# Shaping a nanobody against an ATP synthase delta subunit

A lysine sits on a helix of our target, with acidic and hydrophobic residues for neighbors. Its side chain offers a binder two kinds of surface: a positive tip and a greasy stem. The target is the F0F1 ATP synthase subunit delta from Ruficoccus, and the binder is a 118-residue nanobody. None of these nanobodies has been made or tested, so every structure and outcome is computed.

Target sequence: MDRKTEEHLKTLARKLVEISLDESGRVSAERVGDVLSTLEQHPPCHARNLRPLLKHYLAYIRREVARSQARLEYAGQMGESTLEEVRAELAEHYGRAIDIVAKENDELIAGFRVAIGDDVYDASLSGRLHALETSIA

Starting nanobody: EVQLQESGGGLVQAGGSLRLSCAASGSISSIDTMGWYRQAPGKQREVVAVIFSEGFIYYVDSVKGRFTISRDNAKNTVYLQMNSLKPEDTAVYYCNVDISGPGRYEEWGKGTLVTVSS

The two are predicted to dock like this:
């Protein structure tokens, strides 16, 4: 497949991702299903290019889902109100809807640590002790 | 440089019809995707309908069966026929086009107001 065709398929895939997002900017499983069904009936390209198009579309969908998913680790108590405050601040910072998946991690000693994509926000006691150790070294 | 000219908005009674047009002009080599988006007061912009050069058409569920998107590639124009209009369709409607080439190039129209009274 030539370079011009590949770039064209990527452009189409990005548009398909755009229409797969709901009003909050999150990937909608229902819309993804509708897009896939429509692609089977009315492909936006030659049949030989449909599989490469789908490969790009689904790869971009996976990236989009990952951008909206935050992993939060905590030690000690973590109330629902605190989780919602963190979610809301992340959503404001990134300008999109964020989902939090929380997991307890006693190695933090106290507080929490949040990872989203390549970004890490560490508000744990373990992280503060580590930062102090590196500044004394 | 591509310029988009929208027309066809206005005030209409519920149950009525409107036809929106958006003509693209300027240095146009190829338009991959044309579409209509809308923004109601207090809401974010949402997709209404998108049409691809190879015939793929997508409609948001709320307009399926009532709206029809079409394009005239010779005129670089996209149309939205809106039938059985409801007050919920009240919004500013924006035209959008994607131009093929290295690095995605996208243009938006300035929008045309559609008001549907009950």
């Amino acid at each position: 497949m030539d370079r011009k065709t590949e770039e064209h398929l990527k452009t189409l895939a990005r548009k398909l991702v755009e229409i797969s997002l709901d009003e909050s900017g999150r990937v909608s499983a229902e819309r993804v299903g509708d897009v896939l069904s429509t692609l089977e009936q009315h492909p936006p390209c030659h049949a030989r290019n449909l599989r490469p198009l789908l490969k790009h579309y689904l790869a971009y969908i996976r990236r989009e889902v990952a951008r909206s998913q935050a992993r939060l680790e905590y030690a000690g108590q973590m109330g629902e109100s605190t989780l919602e405050e963190v979610r809301a601040e992340l959503a404001e910072h990134y300008g999109r809807a964020i989902d939090i998946v929380a997991k307890e991690n006693d190695e933090l000693i106290a507080g929490f640590r949040v990872a989203i994509g390549d970004d890490v926000y560490d508000a744990s006691l373990s992280g503060r002790l580590h930062a102090l150790e590196t500044s004394i070294a | 440089e591509v310029q988009l000219q929208e027309s066809g908005g206005g005030l209409v009674q519920a149950g009525g019809s409107l036809r929106l047009s958006c003509a693209a002009s300027g240095s146009i080599s190829s338009i991959d995707t044309m579409g209509w988006y809308r923004q109601a007061p207090g809401k974010q912009r949402e997709v209404v309908a998108v049409i691809f050069s190879e015939g793929f058409i997508y409609y948001v569920d709320s307009v399926k069966g009532r709206f029809t998107i079409s394009r005239d590639n010779a005129k670089n124009t996209v149309y939205l026929q809106m039938n059985s209009l409801k007050p919920e369709d009240t919004a500013v409607y924006y035209c959008n086009v994607d131009i093929s080439g290295p690095g995605r190039y996208e243009e938006w129209g300035k929008g045309t107001l559609v008001t549907v009274s009950s």

Numbering runs sequentially along each chain, without an antibody scheme. The lysine is target Lys15, initially salt-bridged to the binder's Asp98 and Glu106. Each step applies script-chosen substitutions to the incumbent, the best design so far.

## Phe56Val and Asp98Leu

Is Phe56Val with Asp98Leu a gain, a loss or neutral for binding? A predicted loss, so the starting design stays.

In the binder's CDR2 loop, Phe56 rests against target Leu16, Thr38, Leu39 and Pro44, while Asp98 in CDR3 pairs with target Lys15. The variant cannot be placed reliably. Valine covers less surface and leucine has no charge, so either could be responsible.

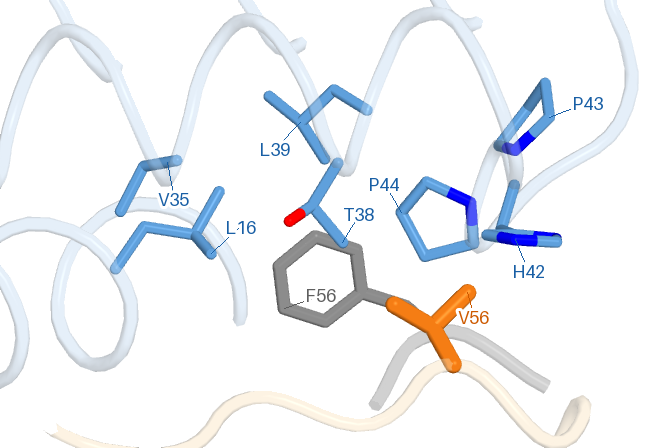
Phe56Val, with the old side chain gray, the new one orange, and target residues including Leu16, Leu39 and Pro44 blue. Dashes in these pictures mark polar contacts in a single prediction; the text goes by what most predictions agree on, which may be fewer bonds.

## Phe52Leu

Would Phe52Leu leave binding unaffected? No, predicted binding rises, and this variant becomes the incumbent.

In CDR2, Phe52 touches target Leu12, Lys15, Leu16 and Pro44, and leucine keeps all but Lys15 in this model. Binder Asp32 also reaches target Thr11, while binder Tyr58 leaves target Val35. A smaller hydrophobic side chain may simply fit this patch better.

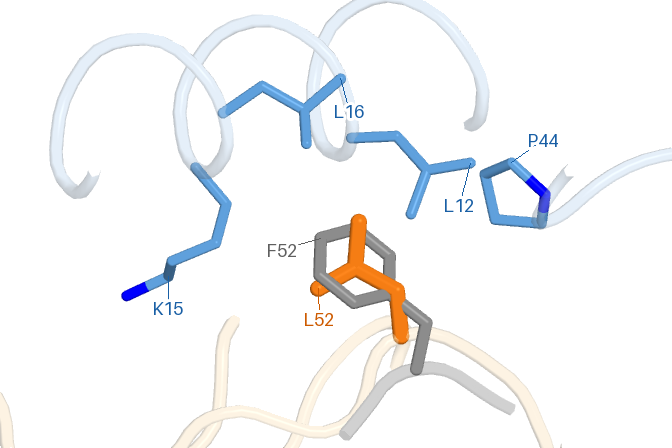
Phe52Leu beside target Leu12, Lys15, Leu16 and Pro44.

## Tyr58Asp and Arg104Tyr

Do Tyr58Asp and Arg104Tyr disrupt association? Yes, severely in the prediction, and both are dropped.

Tyr58 in CDR2 lies against target Ile19, and Arg104 in CDR3 sits near the similarly charged target Arg14. No dependable pose emerges. Putting a carboxylate beside isoleucine plausibly costs more than relieving the repulsion saves.

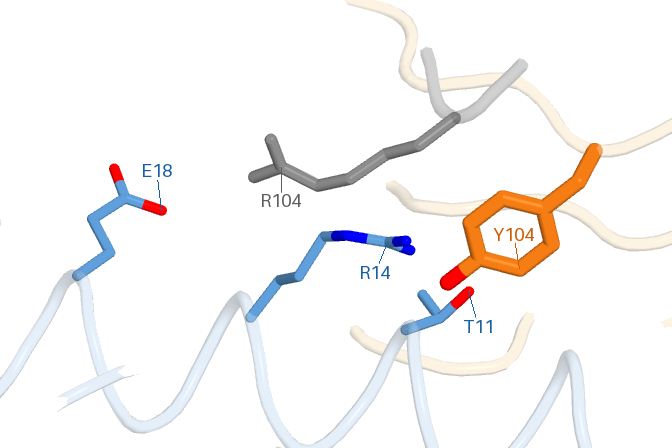
Arg104Tyr near target Thr11, Arg14 and Glu18, with the variant laid onto the earlier pose.

## Asp32Asn and Ser53Tyr

Do Asp32Asn and Ser53Tyr count as a gain, a loss or neither? A loss in computed binding, so the incumbent holds.

Asp32 in CDR1 hydrogen-bonds to target His8 and Thr11, whereas asparagine keeps only the bond to His8. In CDR2, Tyr53 leans on target Pro44, which serine only grazes. That seems insufficient compensation, especially as binder Leu52 loses target Leu16 and binder Glu106 loses its salt bridge.

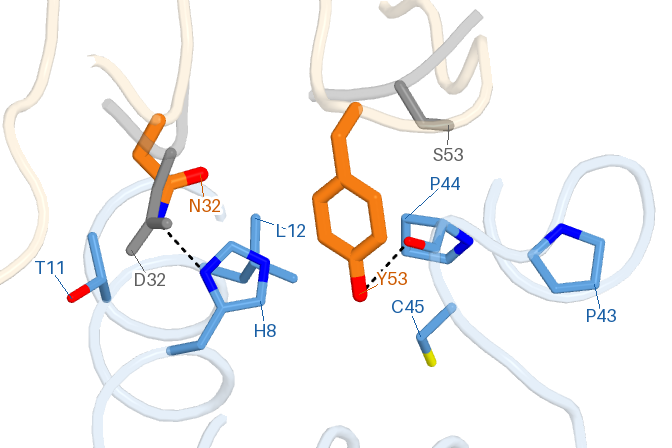
Asp32Asn and Ser53Tyr near target His8, Thr11 and Pro44.

## Phe56Gly and Glu106Gly

Is binding indifferent to Phe56Gly with Glu106Gly? No, it is predicted to drop sharply, and neither is kept.

The glycines remove CDR2's broad aromatic contact and a CDR3 salt bridge to target Lys15, leaving no trustworthy pose. Lost packing and floppier loops could both contribute.

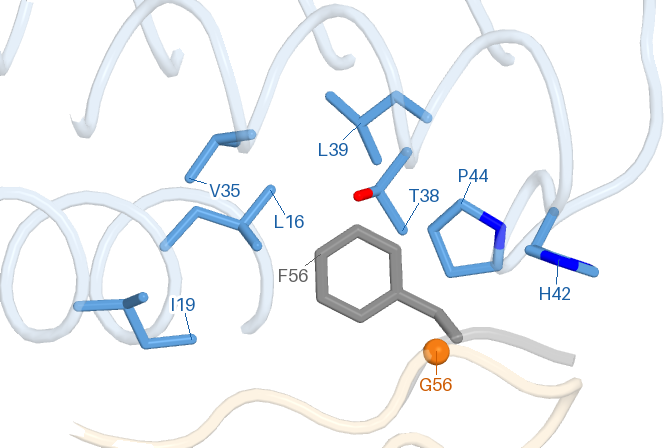
Phe56Gly facing target Leu16, Ile19, Thr38, Leu39 and Pro44.

## Thr33Val and Gly55Asn

Do Thr33Val and Gly55Asn interfere with association? No, they are predicted to promote it, and both join the incumbent.

In CDR1, valine lies against target Lys15 as threonine does, but swapping a hydroxyl for a methyl may better suit the lysine's stem. In CDR2, Asn55 settles against target His42, which glycine hardly reaches. Either could explain the gain, which comes despite binder Glu106 losing its salt bridge and its unfavorable proximity to target Glu18 going with it.

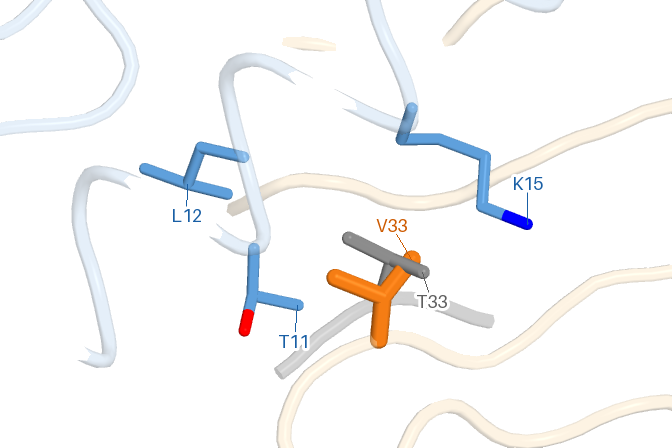
Thr33Val beside target Thr11, Leu12 and Lys15.

## Gly103Arg

Is Gly103Arg a gain, a loss or neutral? About neutral for predicted binding, so glycine stays.

Neither residue holds a lasting target contact from this CDR3 position. Binder Ser100 picks up target Glu7 and binder Glu106 regains its salt bridge, without evident benefit.

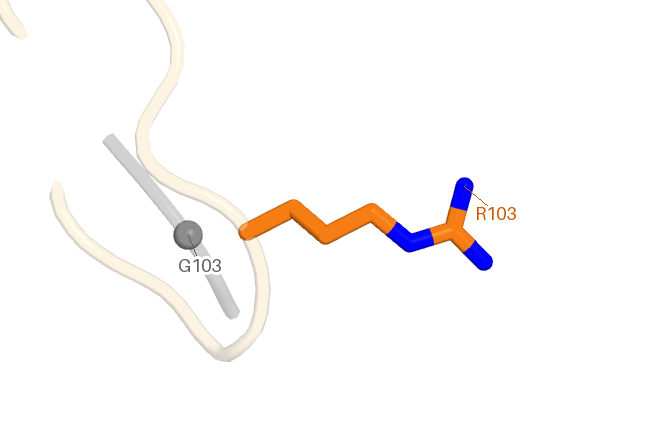
Gly103Arg, with no target residue close enough to draw.

## Val33Asp and Phe56Leu

Would Val33Asp and Phe56Leu leave binding as it is? No, modelled binding falls steeply, and the incumbent stands.

The variant has no reliable placement. Aspartate might seem a natural partner for target Lys15, but binder Val33 makes a nonpolar contact, where a charge may be costly to bury. Leucine at binder position 56 also offers less surface than the ring.

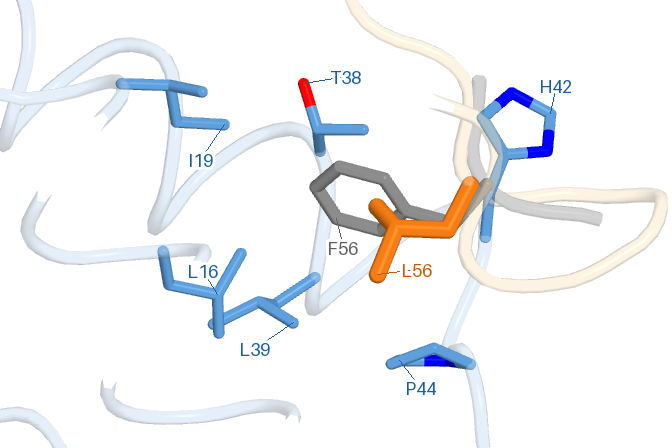
Phe56Leu near target Leu16, Leu39 and Pro44, with the variant laid onto the earlier pose.

## Val33Tyr and Leu52Lys

Do Val33Tyr and Leu52Lys disrupt the complex? Yes, predicted association is far weaker, and both are discarded.

Both original residues touch target Lys15 in the incumbent, and Leu52 also meets target Leu12 and Leu16. With the new pose uncertain, we can only infer that tyrosine crowds the site or that the added lysine repels the target's own.

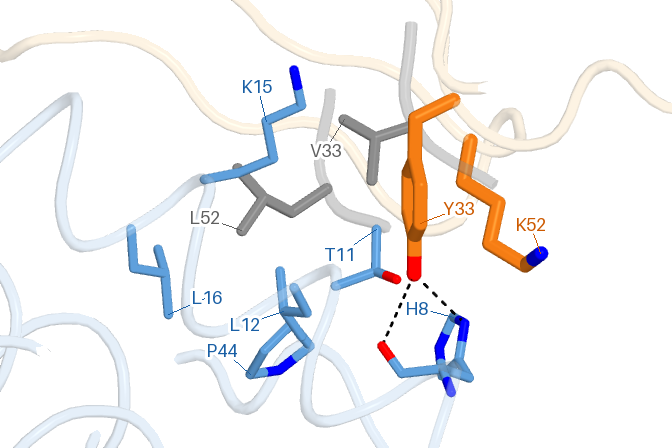
Val33Tyr and Leu52Lys around target Leu12, Lys15 and Leu16.

## Val50Ile and Leu52Gln

Where do Val50Ile and Leu52Gln land: gain, loss or neutral? A large predicted loss, so neither carries forward.

Val50 in CDR2 is another neighbor of target Lys15. Isoleucine adds bulk there, while glutamine brings a polar amide toward the target's leucines. Either might spoil the fit, but there is no credible pose to check.

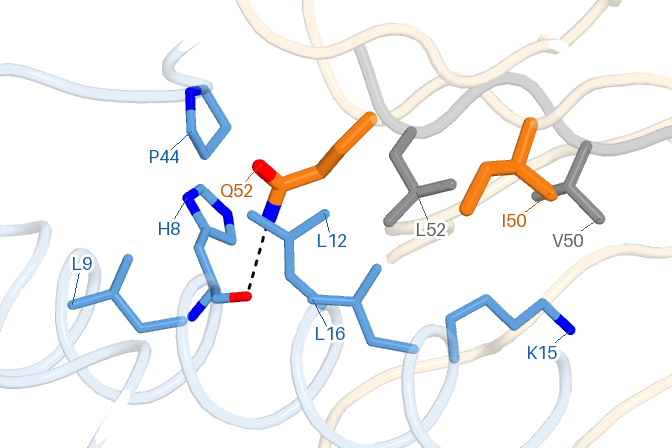
Leu52Gln and Val50Ile near target Leu12, Lys15 and Leu16.

## Ser30Asp

Is it true that Ser30Asp leaves binding unaffected? Yes, predicted binding is essentially unchanged, and the incumbent remains.

This CDR1 position makes no consistent target contact before or after, so the new charge probably has little to act on.

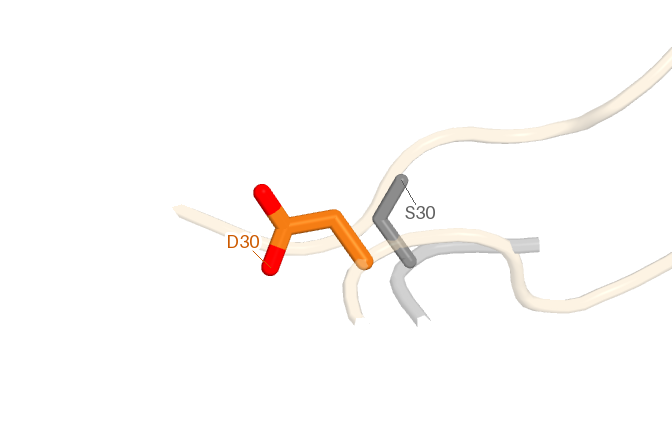
Ser30Asp, with no target residue near enough to show.

## Gly101Ser and Arg104Gly

Do Gly101Ser and Arg104Gly weaken association? No, computed association improves, and the incumbent takes both.

In CDR3, position 101 only brushes target Glu7 either way. Arg104 has no stable contact in the incumbent, and glycine just grazes target Arg14. Binder Ser100 gains contact with target Glu7, while binder Asp32 loses its hydrogen bond to target Thr11. Removing a positive charge near Arg14 may help, but the contacts give no clear explanation.

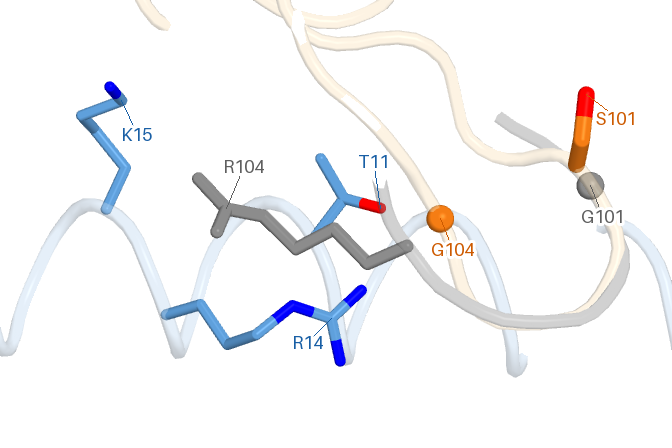
Arg104Gly and Gly101Ser with target Thr11, Arg14 and Lys15.

## Gly103Arg beside Gly104

In this altered loop, is Gly103Arg a gain, a loss or neutral? Neutral again in the prediction, and it is not adopted.

Binder Gly103 skims target Glu7 and Arg14, and arginine finds no lasting partner, so little appears to be traded.

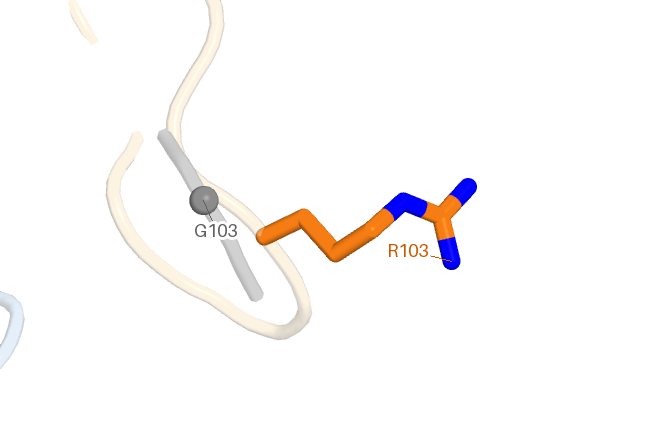
Gly103Arg, with the old binder laid onto the new pose and no target residue close enough to draw.

## Asn55Thr and Asp98Phe

Would binding be the same with Asn55Thr and Asp98Phe? No, it is expected to drop greatly, and both are set aside.

The pair alters the binder's contact with target His42 and removes its remaining salt bridge to target Lys15. No convincing pose results. Losing the charge is a likely cause, though Asp98 is never changed alone.

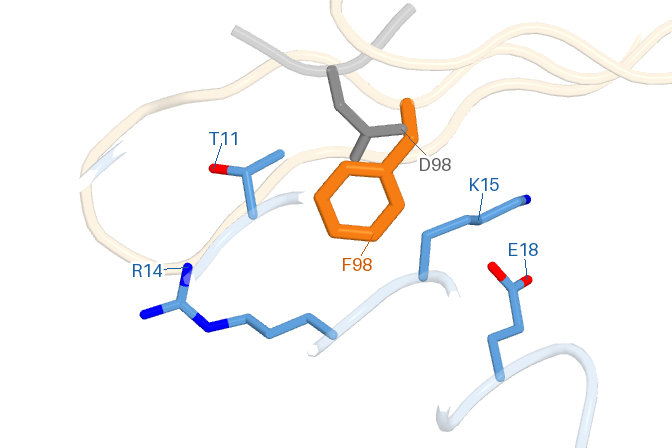
Asp98Phe among target Thr11, Arg14, Lys15 and Glu18.

## Asp32Leu and Phe56Leu

Do Asp32Leu and Phe56Leu disrupt association? No, predicted association is about the same, and the incumbent is retained.

The nanobody does adopt a different pose. Its position 32 trades target His8 and Thr11 for Leu12 and Pro44, while its Leu56 moves to target Ile19, Arg31, Asp34 and Val35. New contacts may offset the lost ones, so this does not show that leucine can replace the ring in the original pose.

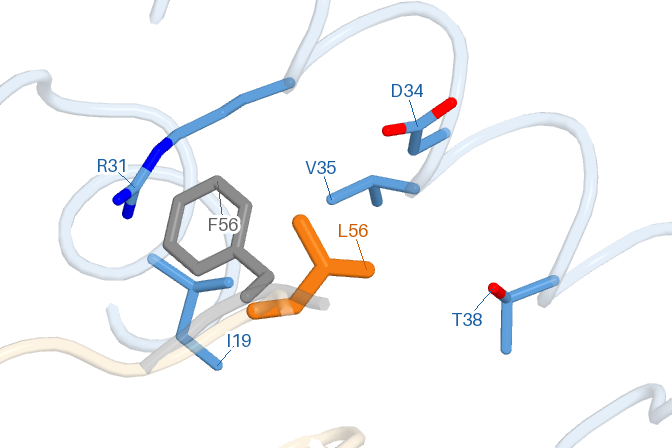
Phe56Leu near target Ile19, Arg31, Asp34 and Val35, with the old binder laid onto the new pose.

## What this target wants

The best design carries Thr33Val, Phe52Leu, Gly55Asn, Gly101Ser and Arg104Gly. It is predicted to bind far better than the start, with moderate confidence in the modelled interface.

Final nanobody: EVQLQESGGGLVQAGGSLRLSCAASGSISSIDVMGWYRQAPGKQREVVAVILSENFIYYVDSVKGRFTISRDNAKNTVYLQMNSLKPEDTAVYYCNVDISSPGGYEEWGKGTLVTVSS

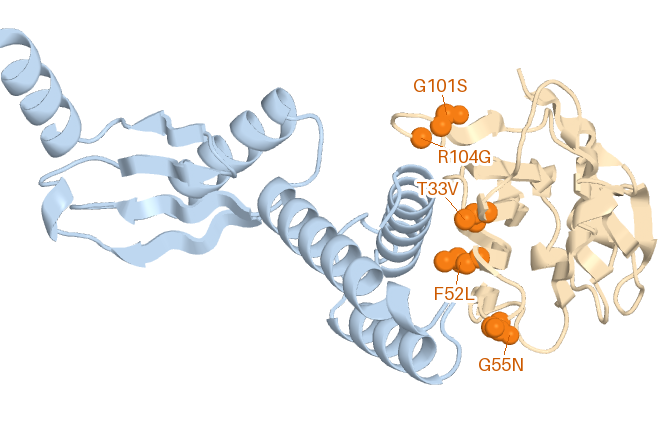
The final complex, with the target pale blue, the binder pale orange and the side chains that differ from the start as orange spheres.

The predictions favor meeting both halves of target Lys15. The binder's Asp98 supplies a salt bridge, its framework Tyr37 hydrogen-bonds to that lysine and target Glu18, and its Val33, Val50 and Leu52 provide compact nonpolar packing. Leucine over phenylalanine at position 52 is the only gain traced to a single substitution.

They also favor keeping the binder's aromatics, Phe56 against target Leu16, Thr38, Leu39 and Pro44, and Tyr58 against target Ile19. Small polar binder residues complete the interface: Asp32, Ser53, Asn55 and Ser100 meet target His8, Pro44, His42 and Glu7, respectively.

The charges tried at binder positions 30 and 103 bring no predicted benefit. On the evidence of paired substitutions, the predictions argue against charged or bulky polar side chains at 33 and 52, stripping the rings from 56 and 58 in this pose, and replacing Asp98 with a hydrophobic residue.